# Reading a minibinder's interface with a Clp R domain, replacement by replacement

The target is a Clp R domain-containing protein from an Acidimicrobiia bacterium: MSSLVQRLLAQAETKRHGGVVSRVHILVGILANVSPGALQRQFGQAAAGSPLAGAELVFHLVADPQSPDALAVRVMEVDPAA

The starting design is an 83-residue minibinder: MKYTEEELRRLIYWAVGRAIESIKKNPESLVNNEEDIKEYLKFVVAALAEFYGADPEYVVKLFLEYAEKDEKLKEFIKKGLSA

Backbone model:
């Protein structure tokens, strides 16, 4: 499990307020060299058996390559299940 | 967003270089097989083209120019962005 995925799991847990999570909103910089498919796959594997299991990853792109966040990958917020 | 041809080339070429060097040097990179790299390259091409208002084919051209002296990288970019 990559150190990035471990960090994102910790961030998602920090924002969870109990209960099952339906979505995890991730800010992804255009230069961050993160494949959405790879992240979904590895996050899903690492989250198995936890309240984050099965959550949909929603990516929010920082499209400006000169942005301070162009290399960023971080959890913005999580959404509870209904 | 409108740029002169010279400005557009400079901005996109810089971003292309950053993207490729990040793949090579980022220990937290999640592009670890051919399909992941293809997906990332397609994503970046589309995003840069949209952000700068450029033709996606022009962005691909600049990727290939950046990889000019690395035939393995050049061929990989061609395969990743042609499908």
């Amino acid at each position: 499990m990559s150190s990035l995925v471990q960090r994102l799991l910790a961030q998602a847990e920090t924002k969870r307020h109990g209960g099952v999570v339906s979505r995890v909103h991730i800010l992804v910089g255009i230069l961050a060299n993160v494949s959405p498919g790879a992240l979904q796959r590895q996050f899903g594997q690492a989250a198995a058996g936890s309240p984050l299991a099965g959550a949909e990853l929603v990516f929010h792109l920082v499209a400006d390559p000169q942005s301070p966040d162009a290399l960023a990958v971080r959890v913005m917020e999580v959404d509870p299940a209904a | 967003m409108k740029y002169t041809e010279e400005e557009l080339r400079r901005l996109i070429y810089w971003a292309v270089g950053r993207a490729i060097e990040s793949i090579k040097k980022n220990p937290e990179s999640l592009v670890n097989n051919e399909e992941d790299i293809k997906e990332y390259l397609k994503f970046v091409v589309a995003a840069l083209a949209e952000f700068y208002g450029a033709d996606p084919e022009y962005v691909v051209k600049l990727f290939l120019e950046y990889a000019e002296k690395d035939e393995k990288l050049k061929e990989f970019i061609k395969k990743g962005l042609s499908a």

The site centers on the target's I30 to S35 segment, with L4 and R7 on one side, a short helix carrying R41 and Q42 next to it, and a further patch running from L61 to Q66. The binder meets it with helix 1, helix 2 and the loop between them. Every structure and every effect on binding described here is a computed prediction, not a measurement. Each variant is compared with the working design, the best one so far, and replacements always refer to binder residues.

## E5->K/A47->V

E5, in helix 1, has no stable contact with the target, while A47, in helix 2, rests against target I30. The variant ranks higher and becomes the working design.

V47 reaches target L61 and A63 as well as I30, and K5 stays out of the interface. The branched valine plausibly fills this hydrophobic patch better, though its effect cannot be separated from that of the charge reversal.

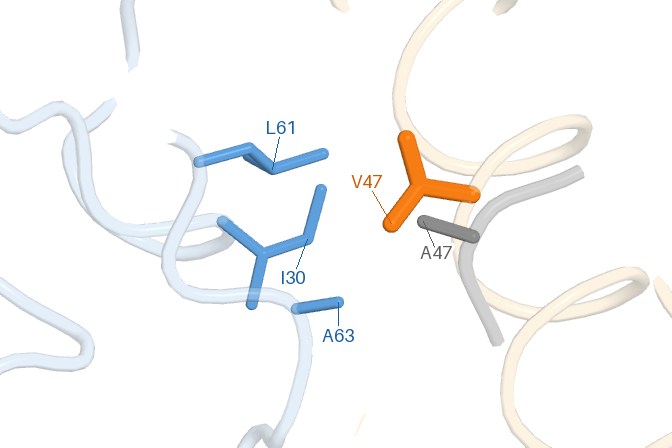
A47->V beside target I30, L61 and A63, with the old side chain gray, the new one orange and target residues blue. Dashes in these pictures mark polar contacts in a single prediction; only those that persist from model to model count as bonds in the text.

## D36->S

D36, in helix 2, forms a salt bridge with target R41. Serine here is predicted to be beneficial and is carried forward.

S36 has no lasting contact of its own, but hydrogen bonds appear from binder N26 to target A32 and N33, and from the backbone of binder A19 to N33. A better seating around N33 may outweigh the lost ion pair.

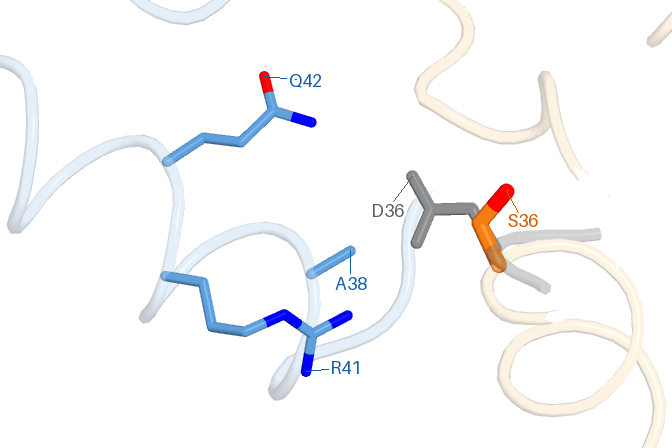
D36->S near target A38, R41 and Q42.

## L30->R

L30, in the binder's loop, lies against target L4, V34, A38, L39 and Q42, and shares a backbone hydrogen bond with N33. The ranking is essentially unchanged, so the working design keeps leucine.

R30 only grazes target S2 and Q42, and several hydrogen bonds to A32 and N33 disappear. New packing of binder V31 on target Q42 and binder Y40 on target I30 may compensate.

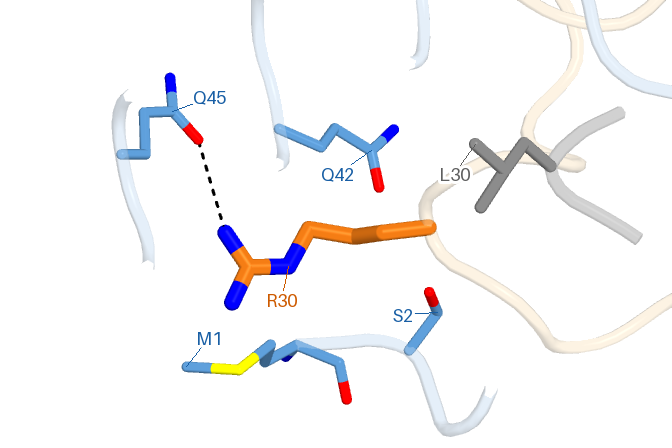
L30->R with target M1, S2, Q42 and Q45, the old binder superimposed on the new pose.

## A19->Q

A19, in helix 1, hydrogen-bonds to target N33 through its backbone. The variant ranks far lower.

Q19 bonds to the backbone of target I30 and touches L31, but binder N26 loses its bonds to A32 and N33. The longer side chain probably displaces the binder from a close fit, so its new contacts come at a net cost.

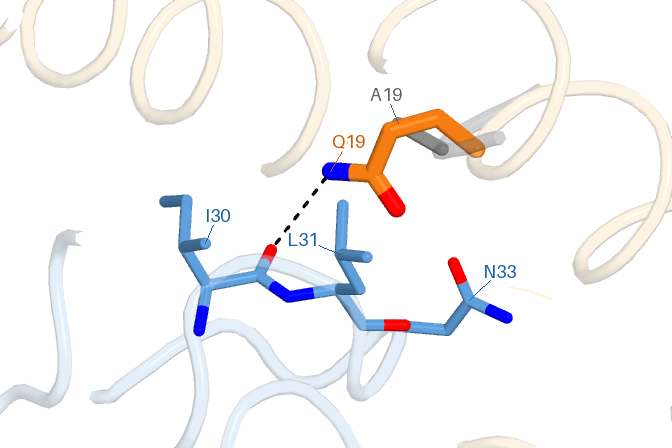
A19->Q beside target I30, L31 and N33.

## F51->E

F51, in helix 2, covers target A63, D64 and P65. Glutamate is predicted to be strongly deleterious.

The binder can no longer be placed reliably, so there are no new contacts to read. A likely cause is that a negative charge now faces target D64, where an aromatic ring had offered nonpolar cover.

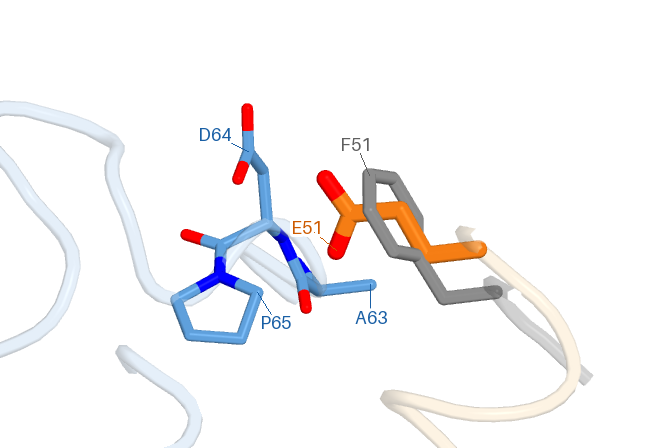
F51->E with target A63, D64 and P65, the variant superimposed on the earlier design's pose.

## V44->I

V44, in helix 2, touches target I30. With isoleucine, the design ranks lower.

I44 touches the same residue, while the hydrogen bonds from binder A19 and N26 to the target's A32–N33 stretch are lost, although binder S22 and E39 gain bonds. One extra methyl group may be enough to shift an already snug fit.

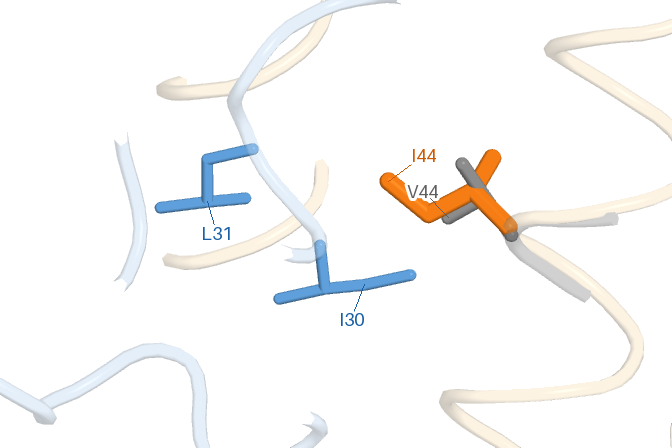
V44->I beside target I30 and L31.

## R18->F/A19->Y/E39->Q

In helix 1, R18 lies on target L31 and the A19 backbone bonds to N33; in helix 2, E39 pairs with target R41. Together the replacements rank far lower.

The binder adopts a different pose, with F18 on target V62, D64 and S67, Y19 on A63, and Q39 without a stable partner. Added bulk and the lost salt bridge could both contribute, and no single replacement can be blamed.

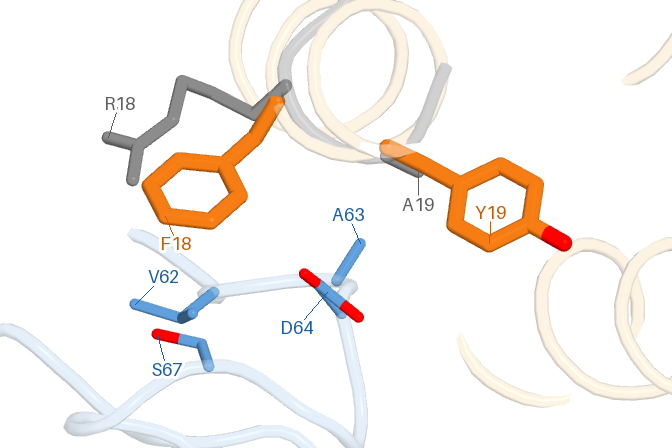
R18->F/A19->Y with target V62, A63, D64 and S67, the old binder superimposed on the new pose.

## A19->Q/E28->D

A19 contributes its backbone bond to target N33, and E28, in the loop, touches target L4 and forms a salt bridge with R7. The pair is predicted to be strongly deleterious.

Q19 again contacts target I30 and L31, and binder N26 again loses its hydrogen bonds. The shorter D28 just brushes target S3. Since A19->Q alone causes a large drop, the cost of shortening E28 remains unknown.

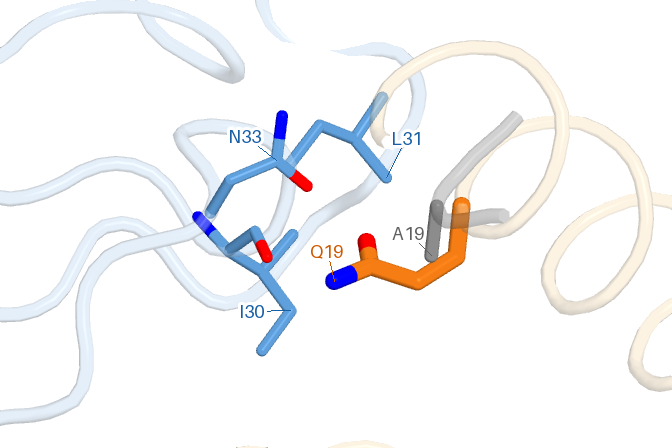
A19->Q beside target I30, L31 and N33.

## R18->E

R18 rests on target L31. Reversing its charge sends the variant far down the ranking.

No dependable pose emerges. Arginine's long aliphatic stem can cover a leucine, whereas glutamate may bring its charge too close to that nonpolar surface. No salt bridge is lost, so the contacts only partly explain so large a drop.

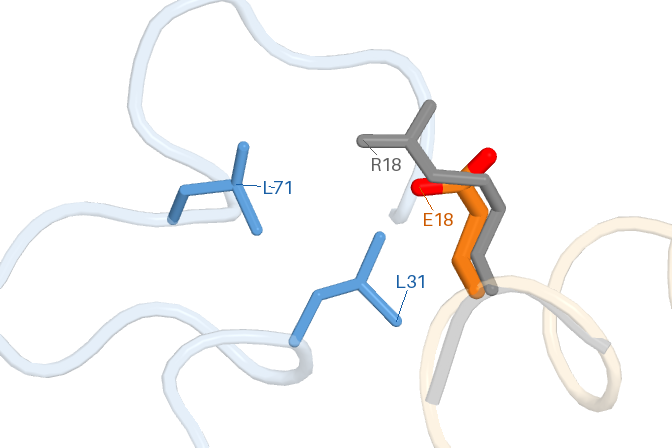
R18->E with target L31 and L71, the variant superimposed on the earlier design's pose.

## L8->K/L30->R/S36->D

Neither L8, in helix 1, nor S36 has a stable target contact, while L30 sits among target L4, V34, A38, L39 and Q42. This combination ranks higher, and all three replacements enter the working design.

R30 now touches target L4, A32 and N33 and hydrogen-bonds to the backbones of A32 and L71, despite the like charge of target R7 nearby. D36 recovers its salt bridge to R41, bonds to Q42 and touches A38. K8 makes no contact. Arginine alone was neutral and serine earlier beat aspartate, so these positions appear to depend on their context.

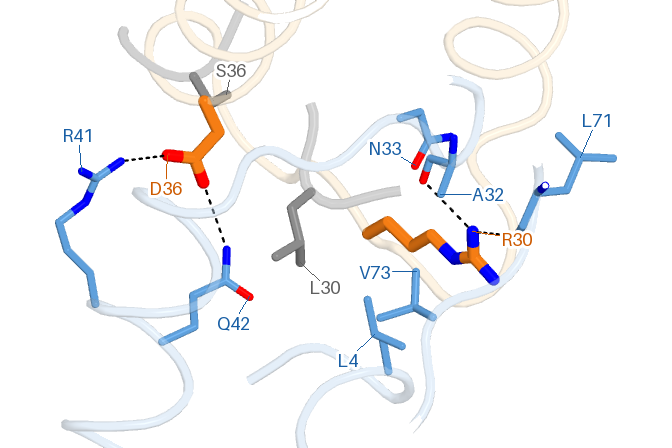
L30->R/S36->D among target L4, A32, N33, R41, Q42, L71 and V73.

## F51->R

F51 still lies across target A63, D64 and P65. Arginine is predicted to be neutral, and phenylalanine stays.

R51 keeps the packing on A63 and D64 and trades the P65 contact for a salt bridge with D64. Alongside the glutamate result, this suggests that the patch accepts a large side chain with positive charge but disfavors negative charge.

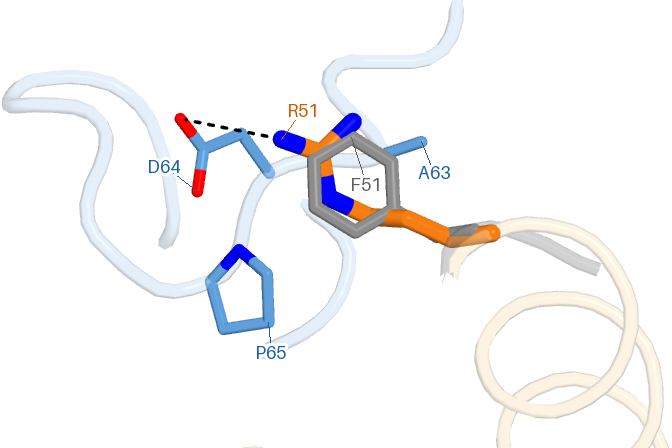
F51->R beside target A63, D64 and P65.

## R30->L

R30 touches target L4, A32 and N33 and bonds to the backbones of A32 and L71. Going back to leucine ranks lower.

L30 hardly reaches target N33, and binder E28 loses its links to target S3 and R7. With K8 and D36 present, arginine seems to help position the loop, an advantage it did not show in the earlier background.

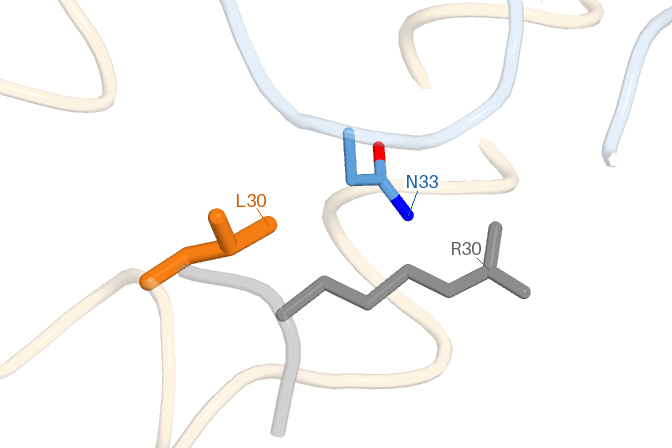
R30->L near target N33, the old binder superimposed on the new pose.

## E39->R

E39 lies on target S35 and G37 and forms a salt bridge with R41. The prediction for arginine is strongly deleterious.

R39 finds no stable partner, and contacts shift in the binder's loop, where R30 leaves target L4. The likely cause is that attraction to target R41 has turned into repulsion.

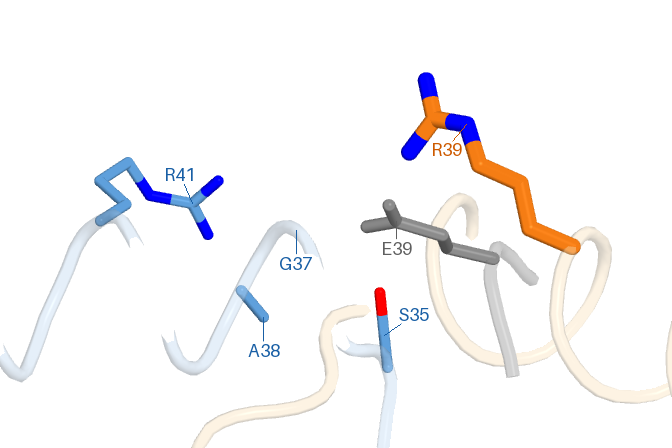
E39->R near target S35, G37, A38 and R41.

## A15->D

A15, in helix 1, sits against target P65. Aspartate ranks far lower.

D15 touches target L31 and P65, while the neighboring binder W14 loses its hold on P65 and Q66. Burying a carboxylate between nonpolar side chains is probably costly, and its extra size may push the helix away.

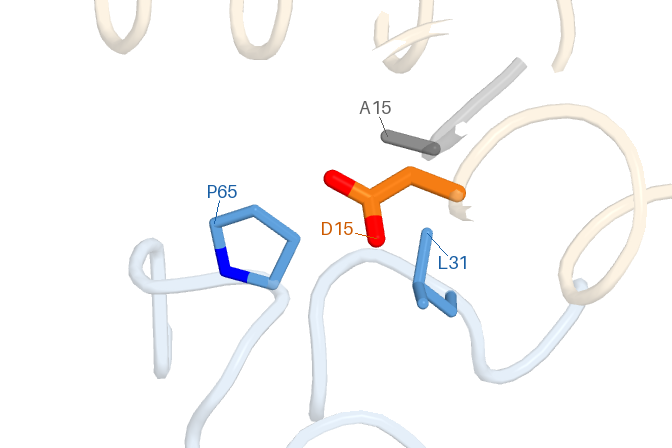
A15->D beside target L31 and P65.

## R30->L/Y40->H/F51->E

R30 bonds to the backbones of target A32 and L71, and F51 covers A63 to P65. Y40, in helix 2, bonds to the backbones of target I30 and N33 and lies against N33 and V34. The triple replacement is predicted to be strongly deleterious.

Its placement on the target is uncertain. R30->L and F51->E each rank lower alone, the latter greatly, so this variant says little about histidine at position 40.

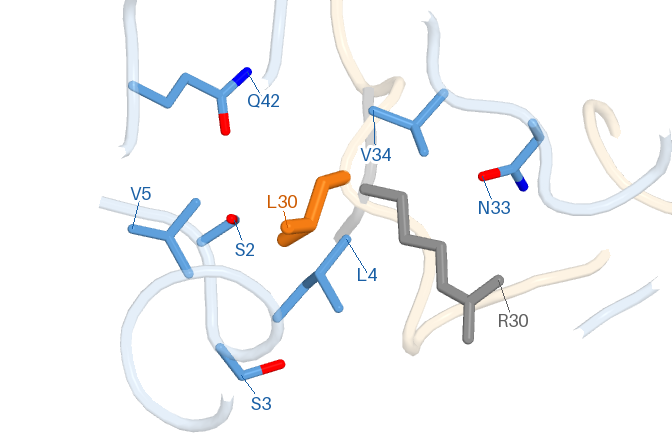
R30->L with target S2, S3, L4, V5, N33, V34 and Q42, the variant superimposed on the earlier design's pose.

## F51->S

F51 spans target A63, D64 and P65. The serine variant ranks lower.

S51 makes only a glancing contact with A63. Serine is presumably too short to cover the patch as phenylalanine and arginine do, but it avoids the repulsion expected of glutamate.

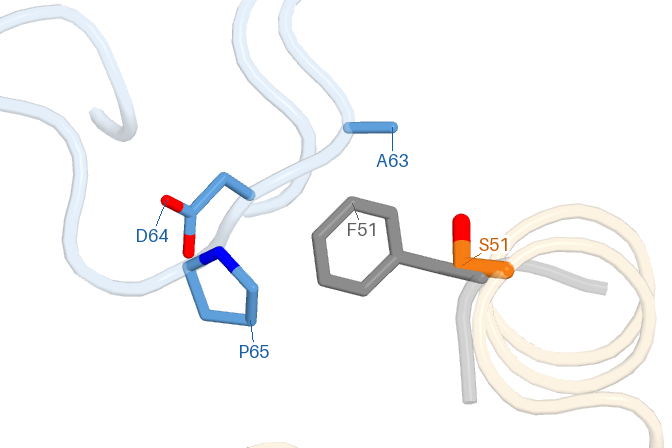
F51->S beside target A63, D64 and P65.

## Y40->F

Y40 hydrogen-bonds to the backbones of target I30 and N33, and its ring rests on N33 and V34. Removing the hydroxyl is predicted to be deleterious.

F40 still packs against target L31, N33 and V34 but cannot form either bond, and binder S22 also loses its backbone bond to N33. The hydroxyl likely matters because it satisfies polar backbone groups in the target's loop.

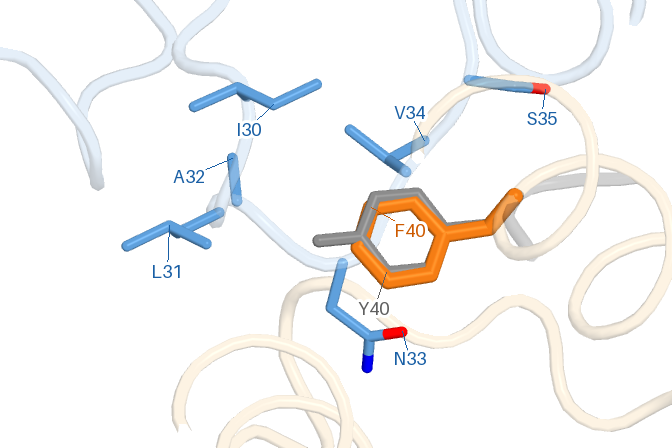
Y40->F beside target I30, L31, A32, N33, V34 and S35.

## P27->I/V47->A/E65->Y

P27, in the loop, skims target N33, V47 contacts target I30, L61 and A63, and binder E65, in helix 3, has no stable contact. The variant ranks far lower.

No trustworthy pose is found. Losing proline may loosen the loop, and alanine would fill less of the hydrophobic patch, but the three effects cannot be untangled.

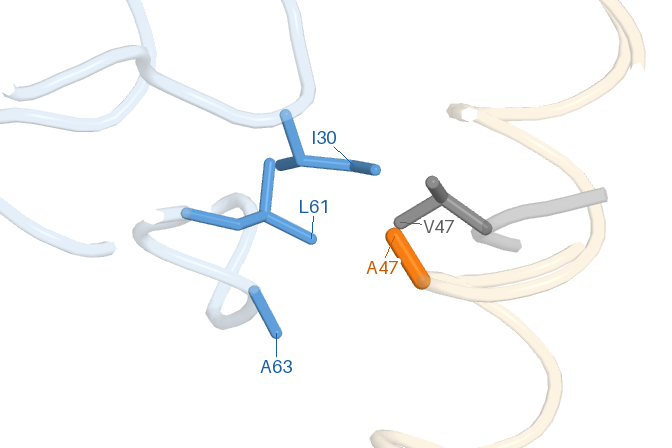
V47->A beside target I30, L61 and A63.

## V31->Q

V31, in the binder's loop, lightly touches target N33 and V34. Glutamine ranks higher and joins the working design.

Q31 only brushes target M1 and S2. Binder Y40 gains packing on target I30, while binder S22, E28 and R30 each lose a contact. A polar residue may suit this peripheral position, but the contacts do not clearly explain the gain.

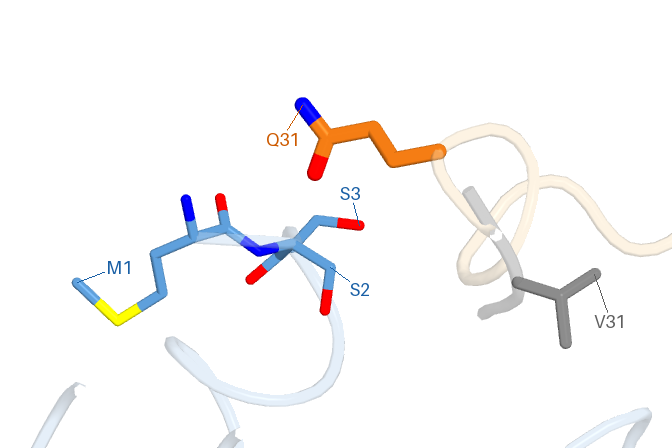
V31->Q near target M1, S2 and S3, the old binder superimposed on the new pose.

## The resulting design

The best design overall carries E5->K/L8->K/L30->R/V31->Q/A47->V, with D36 back as it began. It ranks far higher than the starting design, and its interface is predicted with confidence.

Its sequence is: MKYTKEEKRRLIYWAVGRAIESIKKNPESRQNNEEDIKEYLKFVVAVLAEFYGADPEYVVKLFLEYAEKDEKLKEFIKKGLSA

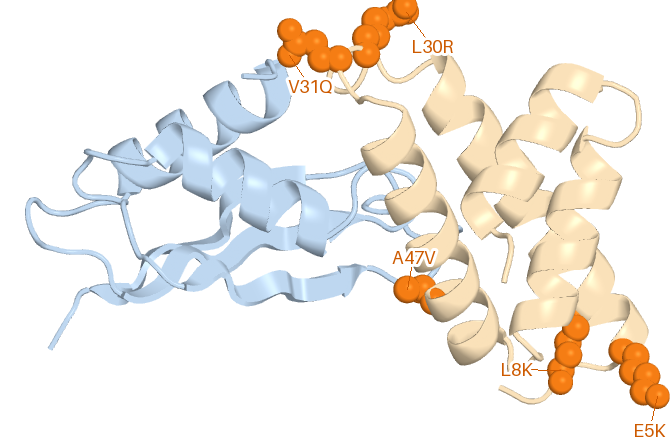
The final complex, with the target pale blue, the binder pale orange and side chains that differ from the start as orange spheres.

## What this target wants from a binder

The predictions favor close nonpolar packing on target I30, L61 and A63, supplied by binder F43 and V47, with valine preferred to isoleucine at position 44. Around target P65, they favor a small A15 beside W14, with L48 and Y52 completing the cover. Position 51 does best with a large side chain, either phenylalanine or an arginine that pairs with target D64.

Along the target's I30 to N33 segment, the predictions favor hydrogen bonds to the backbone, notably from the hydroxyl of binder Y40, supported by S22 and N26. Binder R18 is best left over target L31, and position 19 kept small.

Target R41 favors an acidic partner at binder position 39, and binder E28 similarly pairs with target R7. Positions 30 and 36 are best judged together: R30 and D36 rank well alongside K8, although R30 has no firm contact in the final model. Glutamine is favored over valine at position 31.

The replacements to avoid, by these predictions, are acidic residues at binder positions 15, 18 and 51, a positive charge at 39, added bulk at 19 or 44, a very short side chain at 51, and loss of the hydroxyl at 40.